A tyrosine sits midway along one helix of the target, a four helix bundle protein from Candidatus Uhrbacteria, with charged and aliphatic side chains on the neighboring turns. The binder was a helical minibinder of 69 residues.

Target sequence, possibly one domain of the protein: MFDFEKLVAYQKAKEVNQKIQKILIDKKINAFLRDQLYRASVSMVINIAEGTGKLSKQDRKNFYVISRGSVFECASLLELICDENIITNKELVNLKSNLEEVSRLLSGLINSFTK

Starting binder: SMSESEKKRAKHEEALEELVEVYKAVMEGESTESIEETLNEMAAKYNDSMSAVLIELREEQIKNVKKRQ

Here is the predicted structure of the unmutated complex.
Amino acid sequence: MFDFEKLVAYQKAKEVNQKIQKILIDKKINAFLRDQLYRASVSMVINIAEGTGKLSKQDRKNFYVISRGSVFECASLLELICDENIITNKELVNLKSNLEEVSRLLSGLINSFTK
Amino acid sequence: SMSESEKKRAKHEEALEELVEVYKAVMEGESTESIEETLNEMAAKYNDSMSAVLIELREEQIKNVKKRQ
Repeated sequence: MFDFEKLVAYQKAKEVNQKIQKILIDKKINAFLRDQLYRASVSMVINIAEGTGKLSKQDRKNFYVISRGSVFECASLLELICDENIITNKELVNLKSNLEEVSRLLSGLINSFTK
Repeated sequence: SMSESEKKRAKHEEALEELVEVYKAVMEGESTESIEETLNEMAAKYNDSMSAVLIELREEQIKNVKKRQ
């Protein structure tokens, strides 16, 4: 099936989202950062799912670009949370590694539509 | 008027806002029945694949909150 990479990107994004959701439930985070991180993490997953739907190439590409932006937003918000000593630097590095993998998979999907 | 892509993006932003509100309701201790009713209403608004994703994400969050007890 031509959508293998989209499925892998979706699976990896769901895995990272579950880790982020656990942090949001387990850690005491001010409401501003909690709401922004929750929204960014869910947006990352939702926009991949919509991009695998029956849409034009341009619409699919647009959703993947939005998802990748949400990946970057998640990384930035997790850095702020780490700066507040809510998560450790080791936890931050591990989460960013997972997010970087999602970003690479999304870039591959996006590039497949520019040709 | 709005393009098809812009209309679809607007619906996704609405769904995301609703999920944030469901998340807050879970953290505030609202009943499982109330949360499930909201998810069913959301599923009726969106296509089958989007609805399935939204429900899966929310159900996992509810499970995680219950495990904290």

Every structure and every effect on binding described here came from computation, not measurement. Each trial altered the incumbent, meaning the best design so far, and was compared with it. Substituted residues are always the binder's, and the residues they touch are the target's.

## Trial 1: positions 60 and 64

E60->Q and N64->M were made on helix 3. The starting design had no reliable pose, so neither old residue had assignable contacts. The pair was predicted to improve binding and became the incumbent. M64 packed against the target's Q21 and I25, while Q60 grazed N17, Q18 and Q21. A flexible nonpolar side chain plausibly suited I25, though removing the charge at 60 may also have helped.

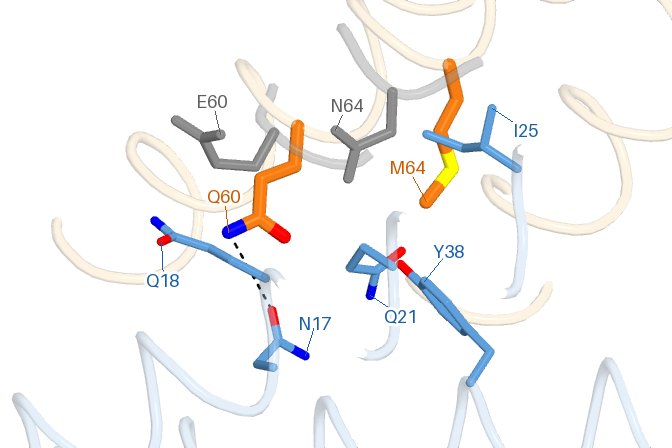
E60->Q and N64->M near target N17, Q18, Q21 and I25, with the old binder laid onto the new pose, old side chains gray, new ones orange and target residues blue. The close-ups each come from a single predicted structure, whose polar contacts are dashed; only those that persist from model to model count as bonds in the text.

## Trial 2: positions 50 and 64

M50->Q and M64->N replaced helix 3 methionines that lay against I46 and E50, and against Q21 and I25, respectively. The variant was predicted to bind worse and was dropped. Q50 hydrogen-bonded to E50 but left I46, and N64 kept only I25, while binder Q60 settled against Q21. The new hydrogen bond apparently did not repay the lost nonpolar packing.

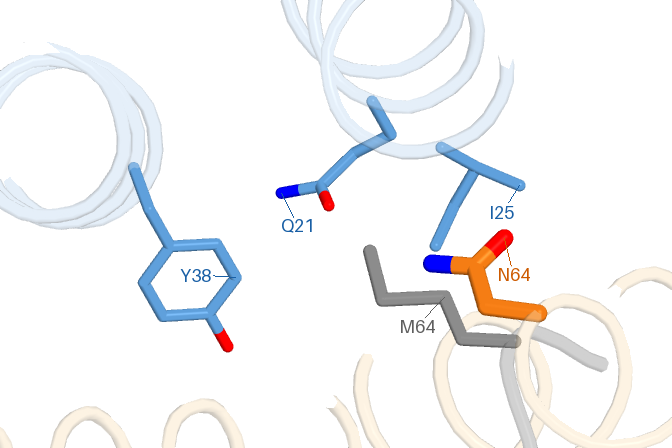
M64->N beside target Q21, I25 and Y38.

## Trial 3: positions 27 and 48

M27->F changed a helix 1 residue that rested on R34, and D48->R changed a loop residue touching F2. Together they were computed to be strongly unfavorable, and the incumbent stayed. No reliable pose remained. A rigid ring at 27 or a reversed charge at 48 could have been responsible, but there were no contacts to judge by.

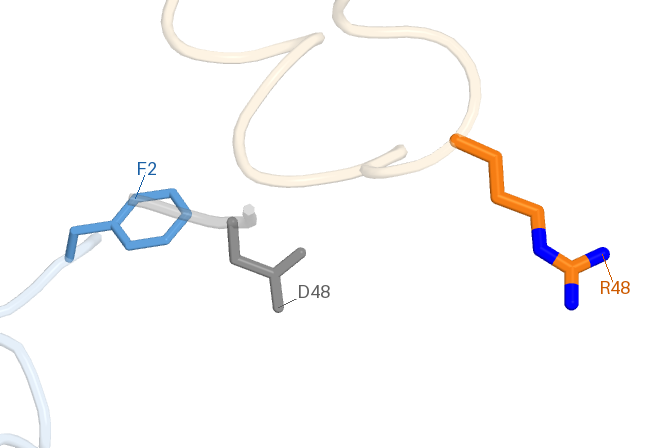
D48->R near target F2, with the variant laid onto the earlier design's pose.

## Trial 4: positions 52 and 64

A52->D was paired with M64->N on helix 3, where A52 had nestled against F2 and F4 and M64 against Q21 and I25. The pair was predicted to impair binding and was not kept. The model could no longer place the binder with confidence. Since a pose had survived N64 in trial 2, suspicion fell on the aspartate, whose charge would be poorly solvated beside phenylalanines.

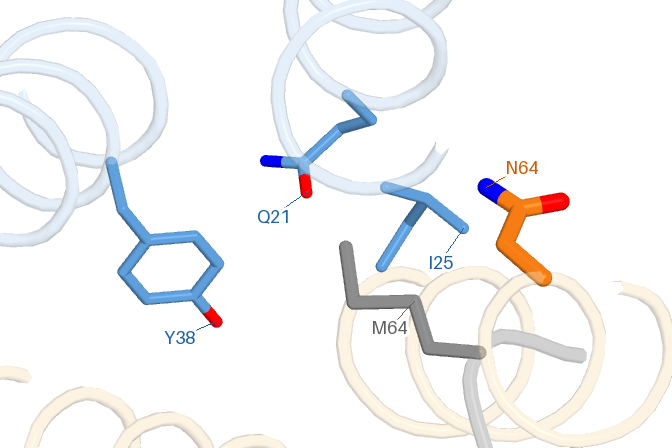
M64->N with target Q21, I25 and Y38.

## Trial 5: positions 20 and 47

V20->F enlarged a helix 1 residue packed on Y38 and R39, and N47->S shortened a loop residue that only brushed E50. This design was predicted to bind worse and was set aside. F20 additionally reached D35, and S47 still brushed E50. Nearby, binder L19 gained a backbone hydrogen bond to Y38, M27 moved from R34 to I25, L16 lost S43 and K24 lost D35. The ring may have nudged helix 1 out of its seat.

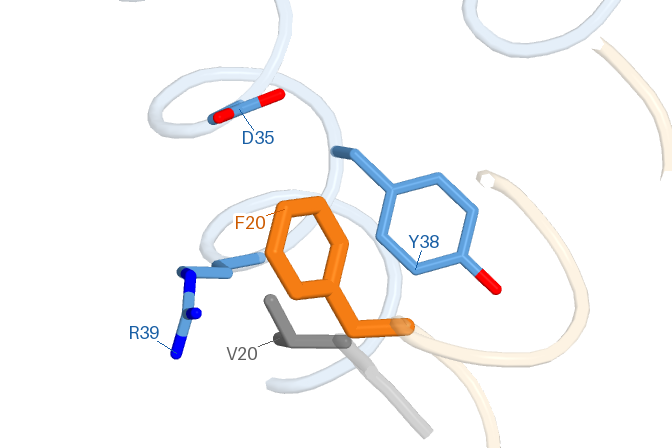
V20->F among target D35, Y38 and R39.

## Trial 6: positions 12 and 64

H12->N and M64->K came next. On helix 1, H12 had touched I46, N47 and F63 and hydrogen-bonded to N47, while M64 covered Q21 and I25. The combination was computed to be unfavorable, leaving the incumbent in place. N12 lay against I46 and E50 without that hydrogen bond, and K64 retained only I25. Binder S49 and L57 also lost F4 and I46, respectively. Either substitution could have carried the cost, although every replacement of M64 had now accompanied a setback.

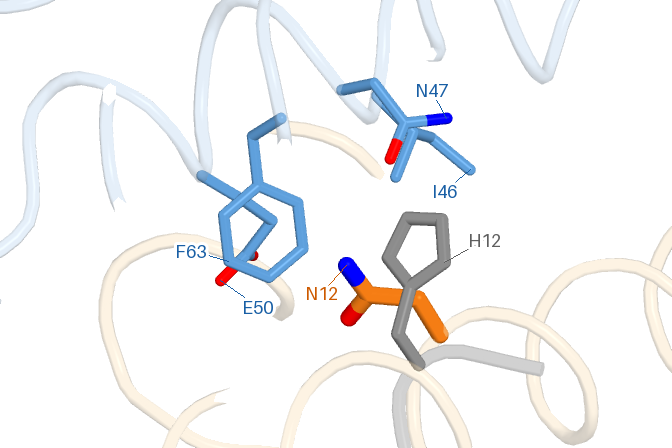
H12->N near target I46, N47, E50 and F63.

## Trial 7: position 13

E13->I replaced a helix 1 glutamate that formed a salt bridge with R39. It was predicted to impair binding severely and was discarded. The variant had no dependable pose. Losing the charge pair may have contributed, as may placing a beta-branched, nonpolar side chain at a polar spot on the helix.

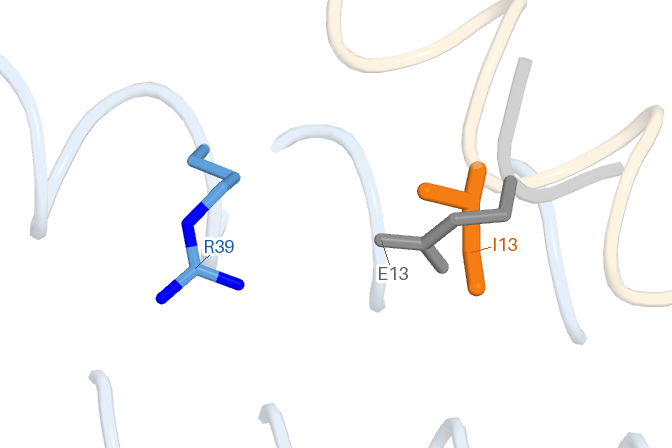
E13->I opposite target R39.

## Trial 8: position 53

V53->L lengthened a helix 3 side chain that fitted against F4 and I46. The substitution was computed to be unfavorable, so valine stayed. L53 kept I46 but lost F4. Both side chains are hydrophobic, which suggested that shape mattered here, with compact valine fitting where leucine could not.

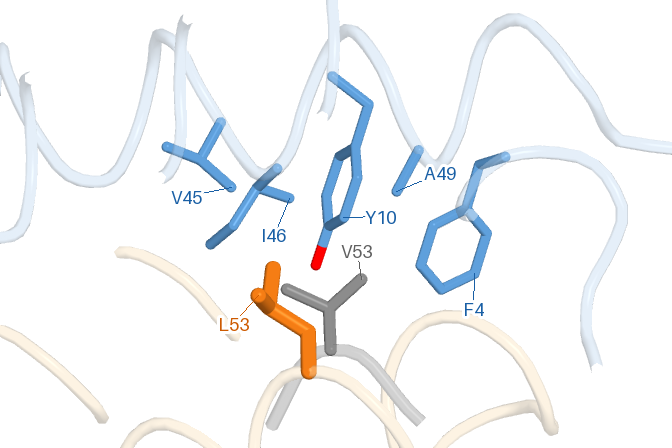
V53->L among target F4, Y10, V45, I46 and A49.

## Trial 9: positions 27 and 48

M27->Y and D48->Y put tyrosines at the helix 1 contact with R34 and the loop contact with F2. The variant was predicted to bind far worse and was dropped. As in trial 3, no trustworthy pose emerged. Both trials had combined an aromatic at 27 with a larger residue at 48, so the two effects remained inseparable.

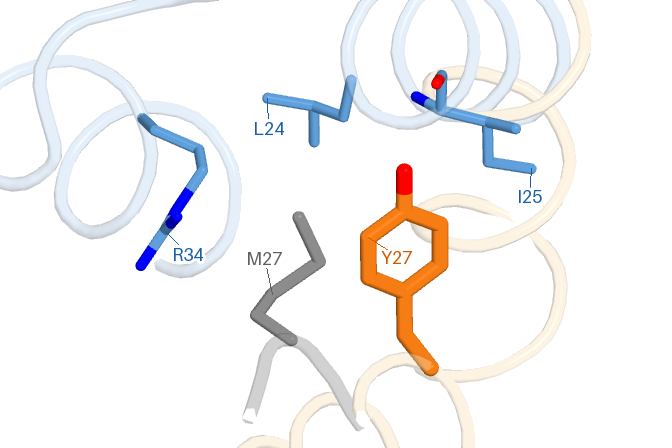
M27->Y near target L24, I25 and R34, with the variant laid onto the earlier design's pose.

## Trial 10: positions 16 and 53

L16->H altered a helix 1 residue lying across R39, V42 and S43, and V53->F altered the contact with F4 and I46. The pair was computed to be highly unfavorable and was not carried forward. The binder had no well-defined placement. Phenylalanine probably crowded a site that had already disfavored leucine, and a polar histidine may have been a poor cover for V42.

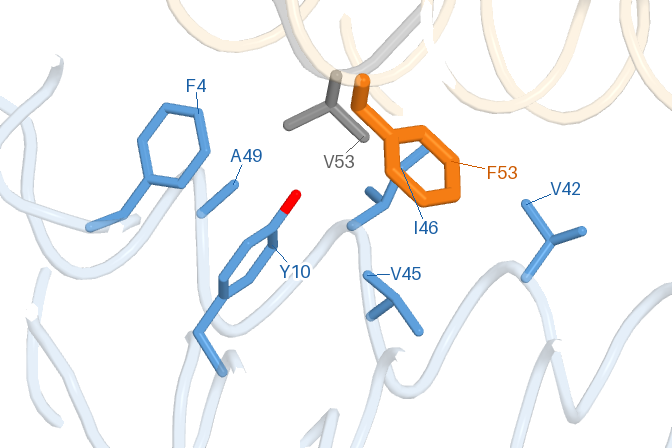
V53->F among target F4, Y10, V42, V45, I46 and A49.

## Trial 11: positions 8 and 57

K8->L changed a helix 1 residue touching L55, and L57->I changed a helix 3 residue packed on I46. These were predicted to impair binding, and the incumbent held. L8 added F63 to its L55 contact and binder Y23 gained a hydrogen bond to R34, but I57 only skimmed Y38, V42 and I46. Looser packing at 57 may have outweighed the gains, though neither substitution was tried alone.

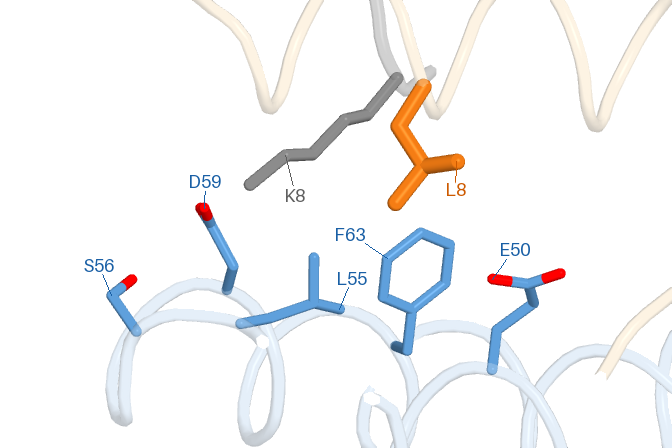
K8->L near target E50, L55, D59 and F63.

## Trial 12: positions 15 and 23

A15->M and Y23->F were both on helix 1. A15 had no persistent target contact, whereas Y23 lay against R34, D35 and Y38. The design was predicted to bind better and became the incumbent. M15 reached I46, which binder L57 no longer touched, and F23 packed on L24, R34 and Y38. The longer methionine probably added nonpolar burial, and a ring without its hydroxyl may have suited L24, but the credit could not be divided.

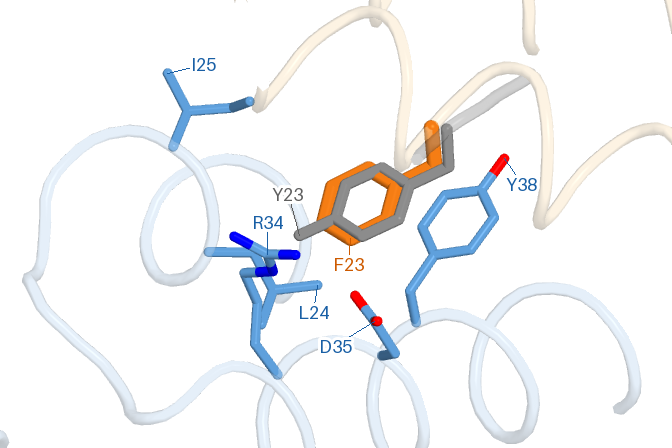
Y23->F among target L24, I25, R34, D35 and Y38.

## Trial 13: positions 13 and 61

E13->R reversed the charge that paired with R39, and Q61->Y replaced a helix 3 residue that packed on and hydrogen-bonded to Y38. The pair was computed to be unfavorable and was dropped. Y61 preserved both interactions, but R13 made no lasting contact. Binder R9 gained a salt bridge to D59, while D48 left F2 and approached the like-charged E50. Arginine facing R39 was a likely liability. A pose survived, however, so the missing salt bridge might not fully explain trial 7.

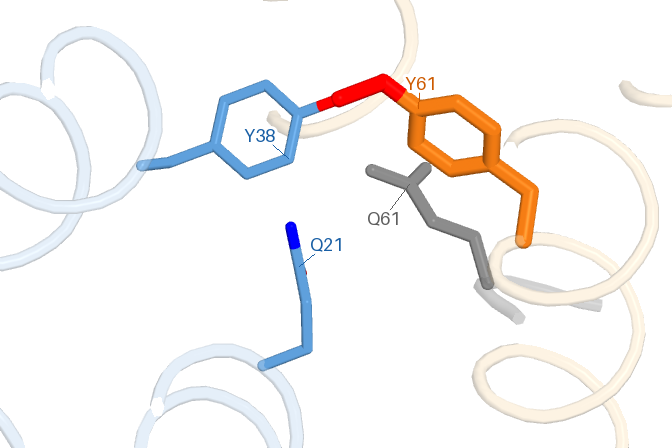
Q61->Y beside target Q21 and Y38.

## Trial 14: position 61

Q61->L exchanged the amide hydrogen-bonded to Y38 for an aliphatic side chain. This single substitution was predicted to improve binding and gave a new incumbent. L61 packed on Y38 without the hydrogen bond. Binder L57 gained V42 and Q60 gained Q21, while D48 lost F2. The tyrosine seemed to benefit more from a snug nonpolar neighbor than from a polar partner.

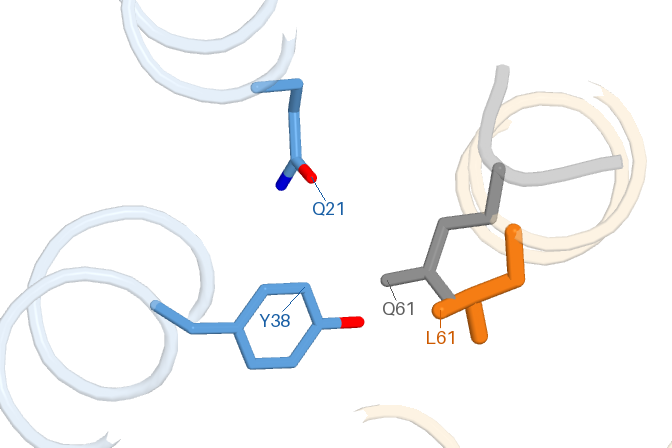
Q61->L beside target Q21 and Y38.

## Trial 15: position 63

K63->E reversed the charge of a helix 3 residue that had only glancing contact with I25. Predicted binding was essentially unchanged, and the incumbent was retained. E63 had no stable target contact, consistent with a position facing mostly solvent.

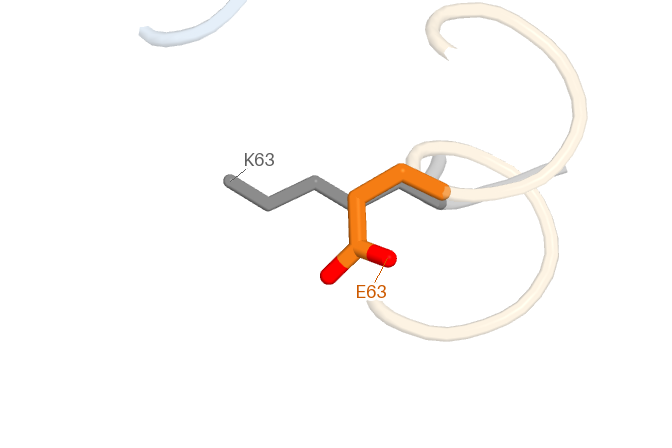
K63->E, with no target residue close enough to be drawn.

## Trial 16: positions 12 and 63

H12->N was combined with K63->E. In this incumbent, H12 touched I46, N47 and E50 and hydrogen-bonded to N47, while K63 still grazed I25. The pair was computed to be favorable and was kept. N12 touched only E50, E63 stayed clear of the target, and binder K67 lost a salt bridge to D26. These contacts did not explain the gain. Because K63->E alone had been neutral, the asparagine probably contributed, alone or with E63. Its different showing in trial 6 may have reflected M64->K or the earlier background.

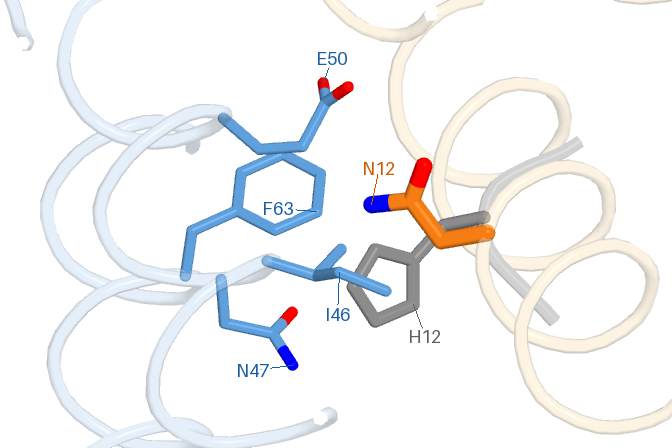
H12->N with target I46, N47, E50 and F63.

## The resulting design

The best design came from trial 16 and carried H12->N, A15->M, Y23->F, E60->Q, Q61->L, K63->E and N64->M. It was predicted to bind far better than the start, with a confidently modelled interface.

Final binder: SMSESEKKRAKNEEMLEELVEVFKAVMEGESTESIEETLNEMAAKYNDSMSAVLIELREQLIEMVKKRQ

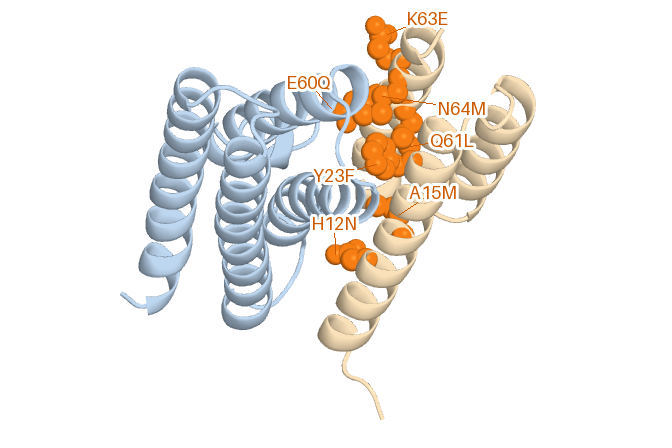
The whole final complex, with the target pale blue, the binder pale orange and side chains that differ from the start as orange spheres.

## What the target wants

The predictions favored nonpolar packing from binder helices 1 and 3 along the target helix bearing Y38, V42 and I46. Binder V20, F23 and L61 surrounded Y38, L16 and L57 covered V42, and M15, M50 and L57 met I46. On one flank, small A52 and V53 fitted against F2 and F4. On the other, flexible M64 lay on Q21 and I25, and M27 on R34. Single substitutions supported valine at 53, leucine at 61 and glutamate at 13 most directly, although E13 showed no steady contact in the final model.

Polar contacts completed the modelled interface: binder S5 with D59, E56 with Y10 and K14, and Q60 with N17. A small amide served at 12 in the final background, and 63 tolerated either charge.

The predictions argued against enlarging 53 and against isoleucine or arginine at 13. Paired substitutions also cautioned, less certainly, against polar residues at 16, 50, 52 and 64, aromatics at 20 and 27, bulk at 48 and isoleucine at 57. Overall, they favored nonpolar side chains sized to their sites, even at the price of a hydrogen bond.